# Reshaping an antibody against a bacterial thiamine-binding protein

A lysine sits among glutamates on one helix of our target, a positive charge in acidic company. The target is a bacterial thiamine-binding protein domain-containing protein, and the binder is an antibody Fv. All structures and binding effects here are computed, and none is measured.

Target sequence: MNVEVQAILFPYDGSRTAAVIKEFESALEAAGVLCVVGNMAVSCYGEMDTVLSTINTAYQAIAVTDKLSISLVIANDMPQIGRKT

Starting antibody: VH: QVQLQQSGPRLVRPSQTLSLTCAISGDSVNKDFATWSWIRQSPSRGLEWLGRTLYSGKWHNDYAVSVKSRITVNPDTSRNQFTLQLNSVTPEDTALYYCARLSYEINGGTSEYSEYWGQGTLVTVSS VL: QSALTQPASVSGSPGQSITISCTGTSSDVVNPDKVNWYQQHPDKAPKVLLYEATKRPSGVSSRFSGSKSGNTASLTISGLQAEDQADYHCSSLAINGETVFGGGTKLTVL

Here is the predicted structure of the unmutated complex.
Amino acid sequence: MNVEVQAILFPYDGSRTAAVIKEFESALEAAGVLCVVGNMAVSCYGEMDTVLSTINTAYQAIAVTDKLSISLVIANDMPQIGRKT
Amino acid sequence: QVQLQQSGPRLVRPSQTLSLTCAISGDSVNKDFATWSWIRQSPSRGLEWLGRTLYSGKWHNDYAVSVKSRITVNPDTSRNQFTLQLNSVTPEDTALYYCARLSYEINGGTSEYSEYWGQGTLVTVSS
Amino acid sequence: QSALTQPASVSGSPGQSITISCTGTSSDVVNPDKVNWYQQHPDKAPKVLLYEATKRPSGVSSRFSGSKSGNTASLTISGLQAEDQADYHCSSLAINGETVFGGGTKLTVL
Repeated sequence: MNVEVQAILFPYDGSRTAAVIKEFESALEAAGVLCVVGNMAVSCYGEMDTVLSTINTAYQAIAVTDKLSISLVIANDMPQIGRKT
Repeated sequence: QVQLQQSGPRLVRPSQTLSLTCAISGDSVNKDFATWSWIRQSPSRGLEWLGRTLYSGKWHNDYAVSVKSRITVNPDTSRNQFTLQLNSVTPEDTALYYCARLSYEINGGTSEYSEYWGQGTLVTVSS
Repeated sequence: QSALTQPASVSGSPGQSITISCTGTSSDVVNPDKVNWYQQHPDKAPKVLLYEATKRPSGVSSRFSGSKSGNTASLTISGLQAEDQADYHCSSLAINGETVFGGGTKLTVL
């Protein structure tokens, strides 16, 4: 099933936030998961198993260099993409 | 360093199955955050993405809607390759077929994009 | 119909700058920040020139630059040279997980 996952990443070192979000976004998009970075969240779109498995793997990769927590909201209704007209 | 070498038949009869292989050197087919794709090119449709396989905790496959009922992309970790299987071909499947790898470097803090392409295989579907 | 629209052809003289557009439809292009650009010479596989609309991989000349505005990404080639004569493709990731290519642009160096 296709889902939207809104991910909010909370690096303990706030100065790392832009770099951590970029790594997360890159990992998901390499896996065919479309991401839109908003003010508060990264919105990830795709097949549920791919999205969640890739988030798990991306979190582990980021955790090698950064301490962080992550909050996920999973929706099974496909909303409009914020950057698209 | 990463090289993709394609193999497979150049002529396939209508209604048969097209099978192509992409052998990988310089990297592993199960590398995290690497996507292994099949793309074809024809004068009438240009470049057309067919499907991908990737490992991210487990194997995931995505296929283009236009071929989803006929396509399978299979990774093979023991041979370090991935294959295309396209069933029930017609002359409209005549094209130059490429395999490709998309990857980001995720482990180093700075994301670096790379994309590697196989040499291409021209497949003709004809009686 | 391709979900990404490119002009079929463009031309320019050596030393000039040219720009190739890639415009998404509302149903298929989802993020102009994530458009890739490819150069393809005859009988060769495509080669990535830009990713994430504006970023160059190692080994790509700074004569190739990218920009984005609204639903459109653009490739600019400055200081046009004879070897720039090639086909140019854009691609993007659609919301359904498919990779979408534009129809391609043939660049002729006059």

Numbering runs sequentially along each chain and follows no antibody scheme. That lysine, target K22, faces the light chain, while the heavy chain covers helical surfaces around target A30 and T54. Each mutant is compared with the parent sequence, the best design so far.

## Heavy G to R at position 57

Is this mutant better, worse or tied? Far worse, by prediction. The CDR-H2 glycine only grazes target T57, yet with arginine the antibody cannot be placed reliably on the target. A long side chain may not fit, or the loop may need glycine's backbone freedom. The glycine stays.

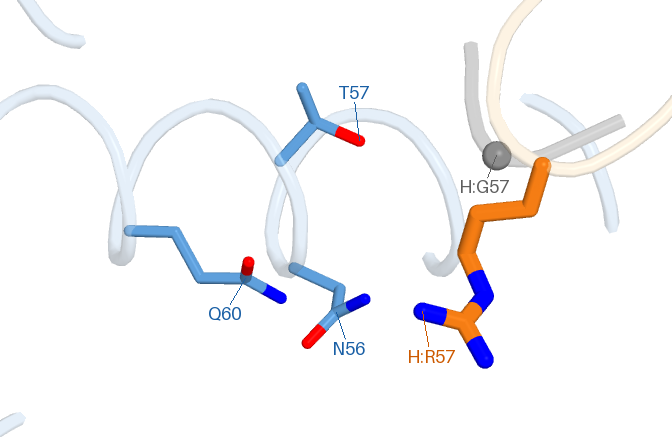
Heavy G to R at position 57, overlaid on the parent's pose, with the old residue gray, the new one orange and target N56, T57 and Q60 blue. The close-ups each come from a single predicted structure, whose polar contacts are dashed; the text counts only contacts that most of the models share.

## Heavy G to E at position 109, light P to S at position 32

Does this pair strengthen or weaken the complex? It is predicted to weaken it greatly, and is dropped. In the parent, heavy G109 hydrogen-bonds through its backbone to target E23, and light P32 has no lasting contact. The mutant has no dependable binding mode. Glutamate could repel target E23, though losing proline could also loosen CDR-L1.

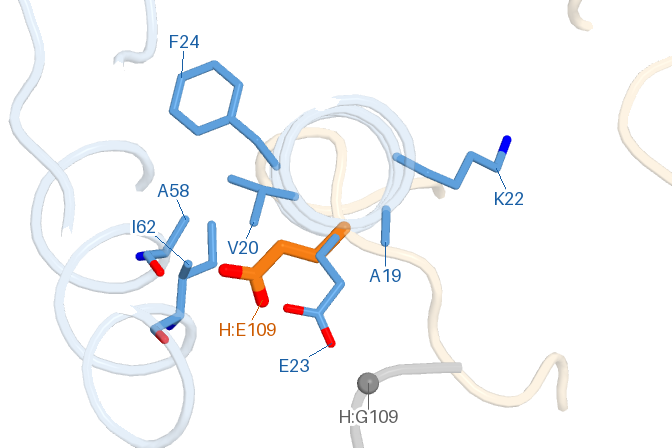
Heavy G to E at position 109, overlaid on the parent's pose near target K22, E23 and F24.

## Heavy S to H at position 56, light D to W at position 33

True or false: these changes make a weaker binder? True, predicted binding falls sharply. Heavy S56 nestles against target T54, hydrogen-bonding to it and to the backbone of target S53 and T54. Light D33 makes no consistent contact. Histidine may be too bulky for the serine's niche, but the mutant's placement is uncertain and tryptophan may share the blame. Neither is kept.

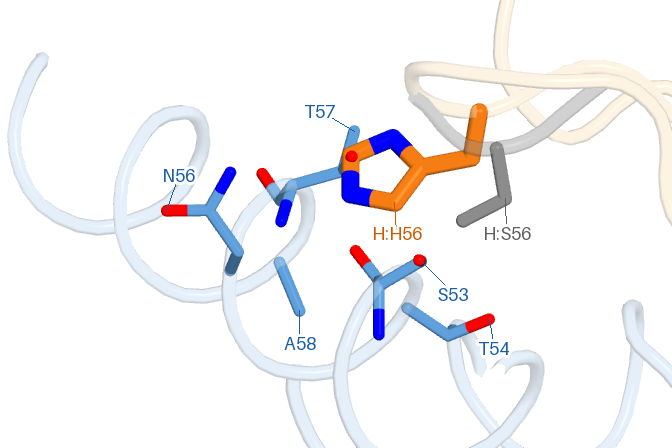
Heavy S to H at position 56, overlaid on the parent's pose near target S53, T54 and T57.

## Heavy T to S at position 35 and L to F at position 54, light V to Y at position 29

Can this trio be regarded as beneficial? Yes, predicted binding improves, and this becomes the parent sequence. Heavy S35 preserves threonine's hydrogen bond to the backbone of target A30. Heavy F54 keeps leucine's contact with target A31 and also reaches target T50, which heavy H60 lets go. Light position 29 has no stable contact before or after. The larger ring plausibly fills space between the helices, though no change is tested alone.

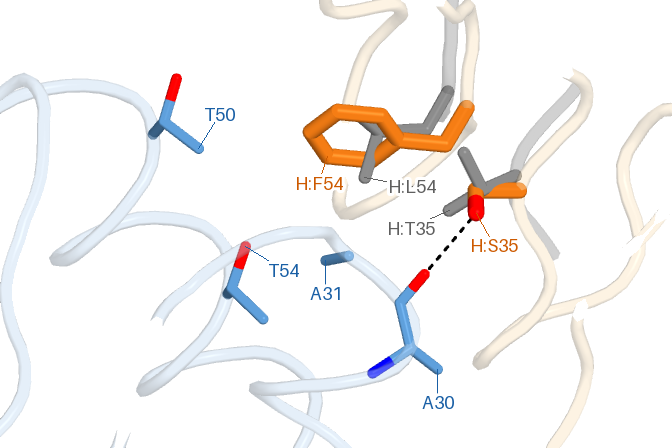
Heavy L to F at position 54 and T to S at position 35, with target A30, A31, T50 and T54.

## Heavy H to R at position 60

What is the predicted effect on binding? Positive. Histidine rests against target D49, whereas arginine lies against target D49 and T50 and forms a salt bridge with the aspartate. Heavy K58 gives up its own bridge there, and heavy S56 trades hydrogen bonding with target T57 for more with target S53. Arginine's reach and dependable charge probably suit this acidic spot. It carries forward.

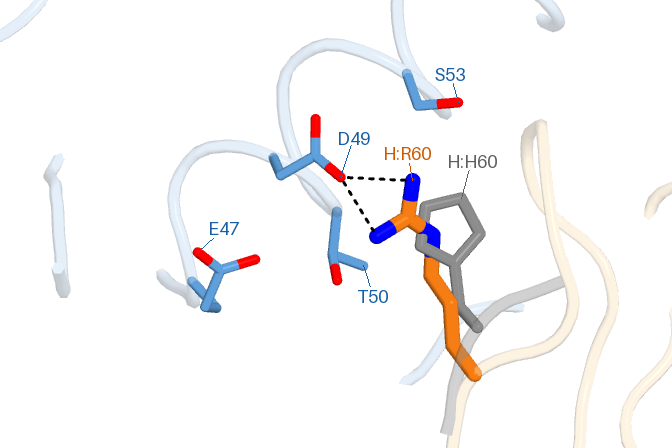
Heavy H to R at position 60, with target E47, D49, T50 and S53.

## Heavy R to Q at position 52

Better, worse or a tie? Much worse in the prediction, so arginine stays. Heavy R52 only brushes target G32, but the glutamine mutant finds no convincing fit. So faint a contact does not explain the loss; perhaps arginine supports the surrounding loops.

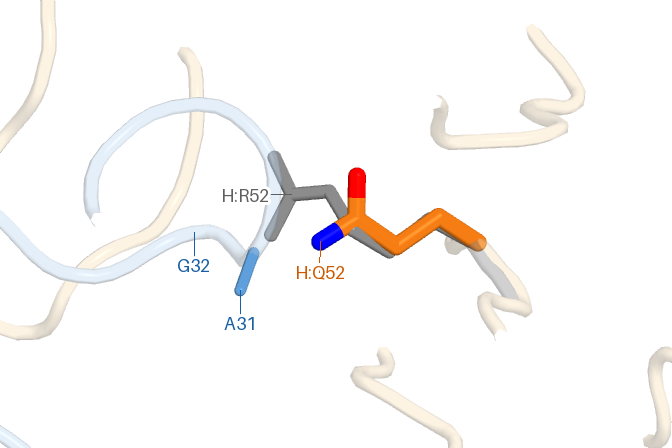
Heavy R to Q at position 52, overlaid on the parent's pose near target A31 and G32.

## Heavy S to M at position 35, G to L at position 108 and T to K at position 110

Do these changes tighten or loosen the complex? They loosen the modelled complex severely and are discarded. In the parent, heavy S35 hydrogen-bonds to the backbone of target A30, the backbone of heavy G108 bonds to target E23, and heavy T110 skims that glutamate. All the replacements are larger, so crowding is plausible, but there is no trustworthy structure to show it.

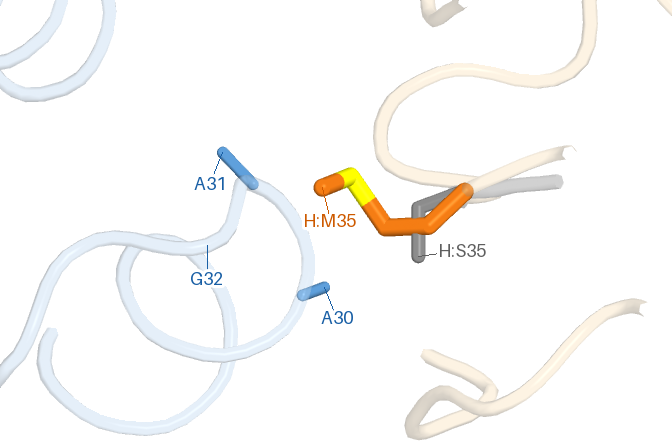
Heavy S to M at position 35, with target A30, A31 and G32.

## Light E to H at position 52, K to W at position 55 and I to F at position 95

Is it true that this mutant binds more weakly? Yes, it is predicted to, and the parent sequence stands. Light E52's salt bridge to target K22 gives way to histidine hydrogen bonds with target K22 and E29, plus contact with target E25. Light W55 leans on target K22, removing a like-charge pairing. Light F95 holds target L34 and Y45 but loses target P79. The lost bridge or poorer nonpolar fit may outweigh the gains.

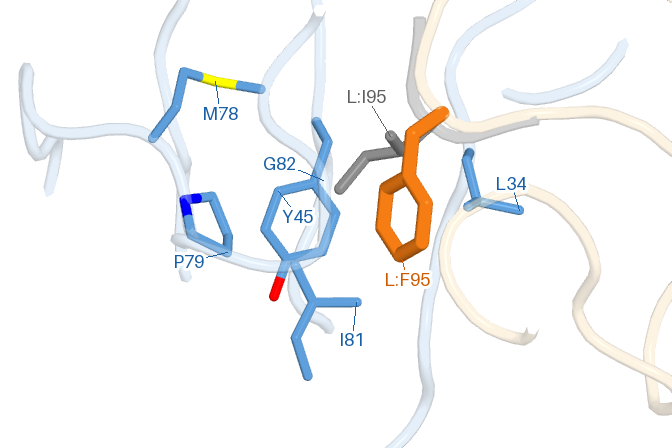
Light I to F at position 95, with target L34, Y45, M78, P79 and I81.

## Heavy D to S at position 32, light T to S at position 54

Does this pair help the antibody engage its target? Yes, computed binding improves, and both serines join the parent sequence. Neither position holds a persistent contact in parent or mutant, and light I95 loses touch with target P79. The contacts leave this gain unexplained.

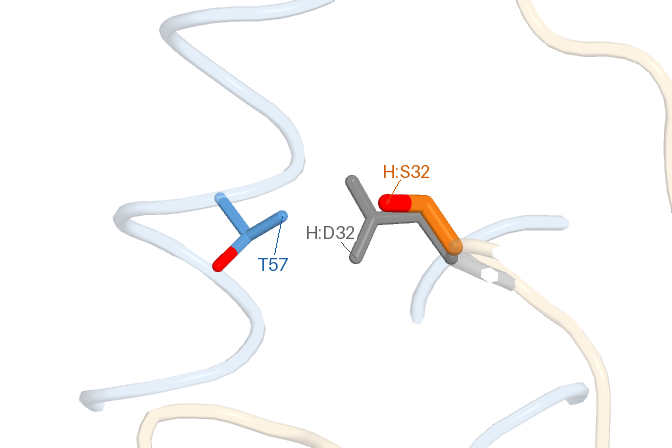
Heavy D to S at position 32, with target T57.

## Heavy F to L at position 54 and R to H at position 60

What is the expected effect on binding? Negative. Leucine retains target A31 but no longer reaches target T50. Histidine still touches target D49 and T50 but forms no salt bridge. Heavy K58 regains its bridge to target D49, apparently without making up the difference. Heavy F54 and R60 remain.

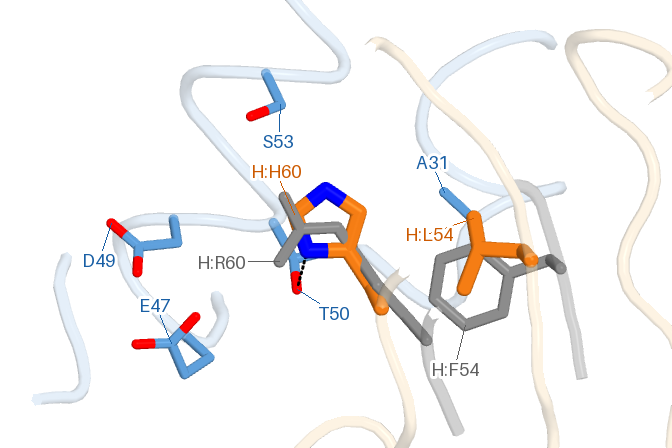
Heavy R to H at position 60 and F to L at position 54, with target A31, D49 and T50.

## Heavy Y to F at position 113

Should we tag this mutant better, worse or tied? Worse, as computed, so tyrosine is retained. Neither ring contacts the target consistently, but without the hydroxyl, heavy L102 loses its packing against target A30. The tyrosine may help hold CDR-H3 in shape.

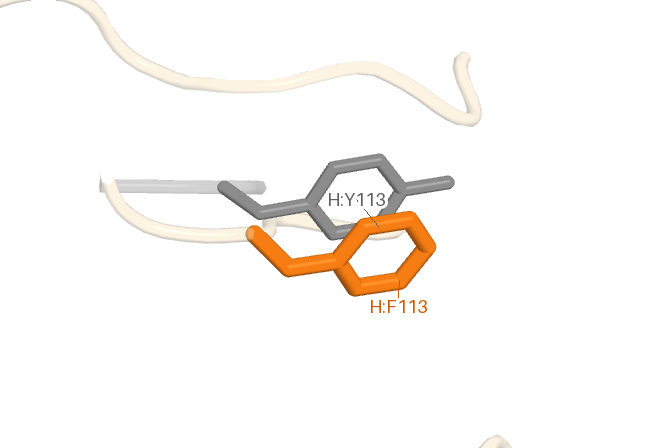
Heavy Y to F at position 113, with no target residue close enough to draw.

## Heavy V to I at position 29 and S to A at position 103

Is the complex strengthened or weakened? Strengthened, the prediction says, and both changes enter the parent sequence. Neither position, in CDR-H1 or CDR-H3, engages the target steadily before or after. The contacts offer no explanation, though more hydrophobic side chains might settle the loops internally.

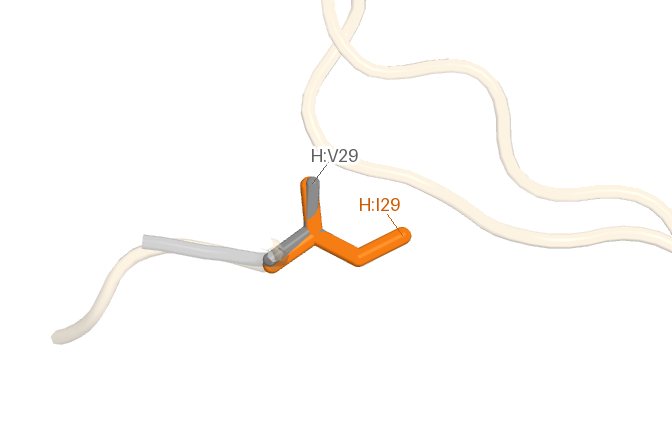
Heavy V to I at position 29, with no target residue near enough to show.

## Heavy F to M at position 33 and F to S at position 54

True or false: this pair weakens binding? True, by a large predicted margin, and it is rejected. Heavy F33 spans target A27, T57, A58 and A61, while methionine reaches only target S26 and A27. Heavy S54 hardly meets target A31 and loses target T50, and the antibody shifts on the target. Broad rings probably brace this surface of small side chains better than their replacements do.

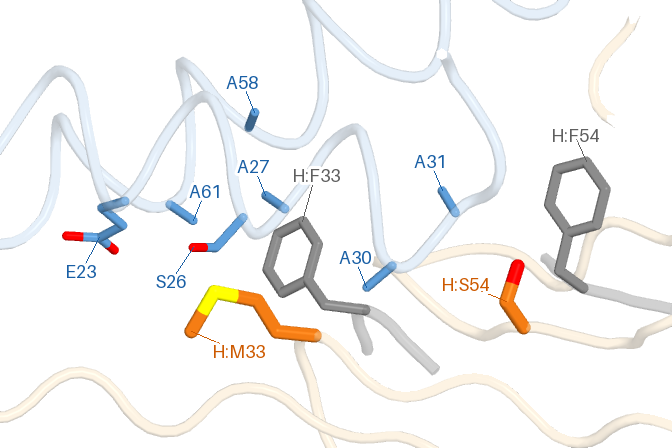
Heavy F to M at position 33 and F to S at position 54, with target S26, A27, A31, A58 and A61.

## Light D to R at position 28 and K to L at position 34

Can these changes be called beneficial? No, they are predicted to be highly detrimental, and neither survives. Light K34 forms salt bridges with target E25 and E29, while light D28 lies at the fringe of target I81 and R83. The mutant has no reliable placement. Leucine cannot pair with the glutamates, and arginine may repel target R83, so either could be responsible.

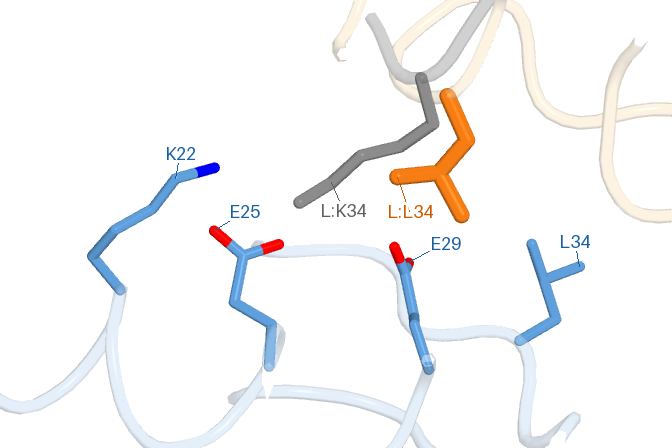
Light K to L at position 34, overlaid on the parent's pose near target K22, E25 and E29.

## Heavy R to H at position 60 and G to R at position 109

What verdict describes the predicted effect on binding? Negative, and strongly so, leaving the parent sequence unchanged. Heavy H60 loses the salt bridge to target D49 and the contact with target T50, while heavy S56 loses hydrogen bonding to target S53. Heavy R109 keeps glycine's backbone bond to target E23 but adds no salt bridge. Undoing the earlier gain at heavy position 60 likely contributes, and replacing glycine may strain CDR-H3.

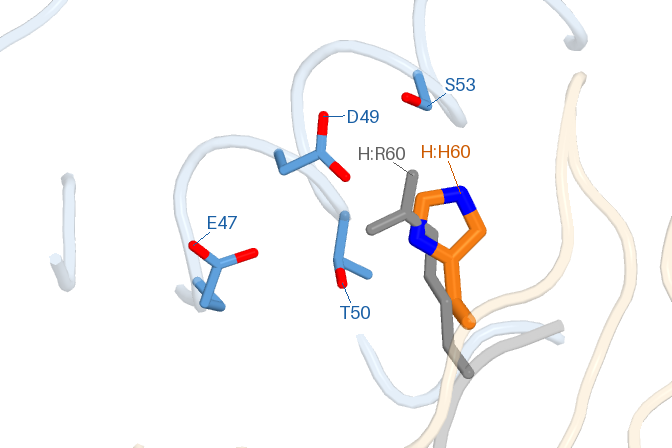
Heavy R to H at position 60, with target E47, D49, T50 and S53.

## The resulting antibody

The best design carries heavy V to I at position 29, D to S at 32, T to S at 35, L to F at 54, H to R at 60 and S to A at 103, with light V to Y at position 29 and T to S at 54. It is predicted to bind far better than the start, through a confidently modelled interface.

Its sequence: VH: QVQLQQSGPRLVRPSQTLSLTCAISGDSINKSFASWSWIRQSPSRGLEWLGRTFYSGKWRNDYAVSVKSRITVNPDTSRNQFTLQLNSVTPEDTALYYCARLAYEINGGTSEYSEYWGQGTLVTVSS VL: QSALTQPASVSGSPGQSITISCTGTSSDYVNPDKVNWYQQHPDKAPKVLLYEASKRPSGVSSRFSGSKSGNTASLTISGLQAEDQADYHCSSLAINGETVFGGGTKLTVL

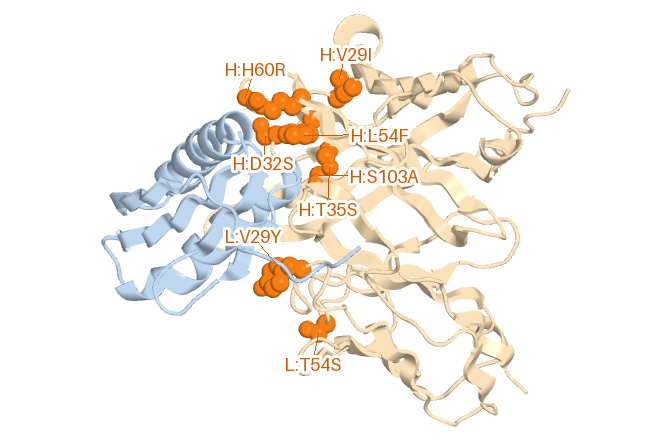
The final complex, with the target pale blue, the antibody pale orange and side chains that differ from the start as orange spheres.

## What this target wants

The predictions favor aromatic rings over the target's alanine-rich helices: heavy F33 across target A27, T57, A58 and A61, heavy F54 on target A31 and T50, and heavy Y104 on target S26 and A30. Branched nonpolar side chains, light L93 and I95, cover the patch around target L34 and Y45.

They also favor matched charges: heavy R60 with target D49, light K34 with target E25 and E29, and light E52 with target K22. Of these, only the arginine's benefit is isolated by a single change.

Where loops hug the target, small residues fare best in the models: heavy S56 and G57 by target S53, and heavy G108 and G109 by target E23. Avoid bulk there, bearing in mind that only heavy G57 is tested alone. Avoid replacing heavy R52 or Y113 just because they look idle, since the change tried at each lowers predicted binding.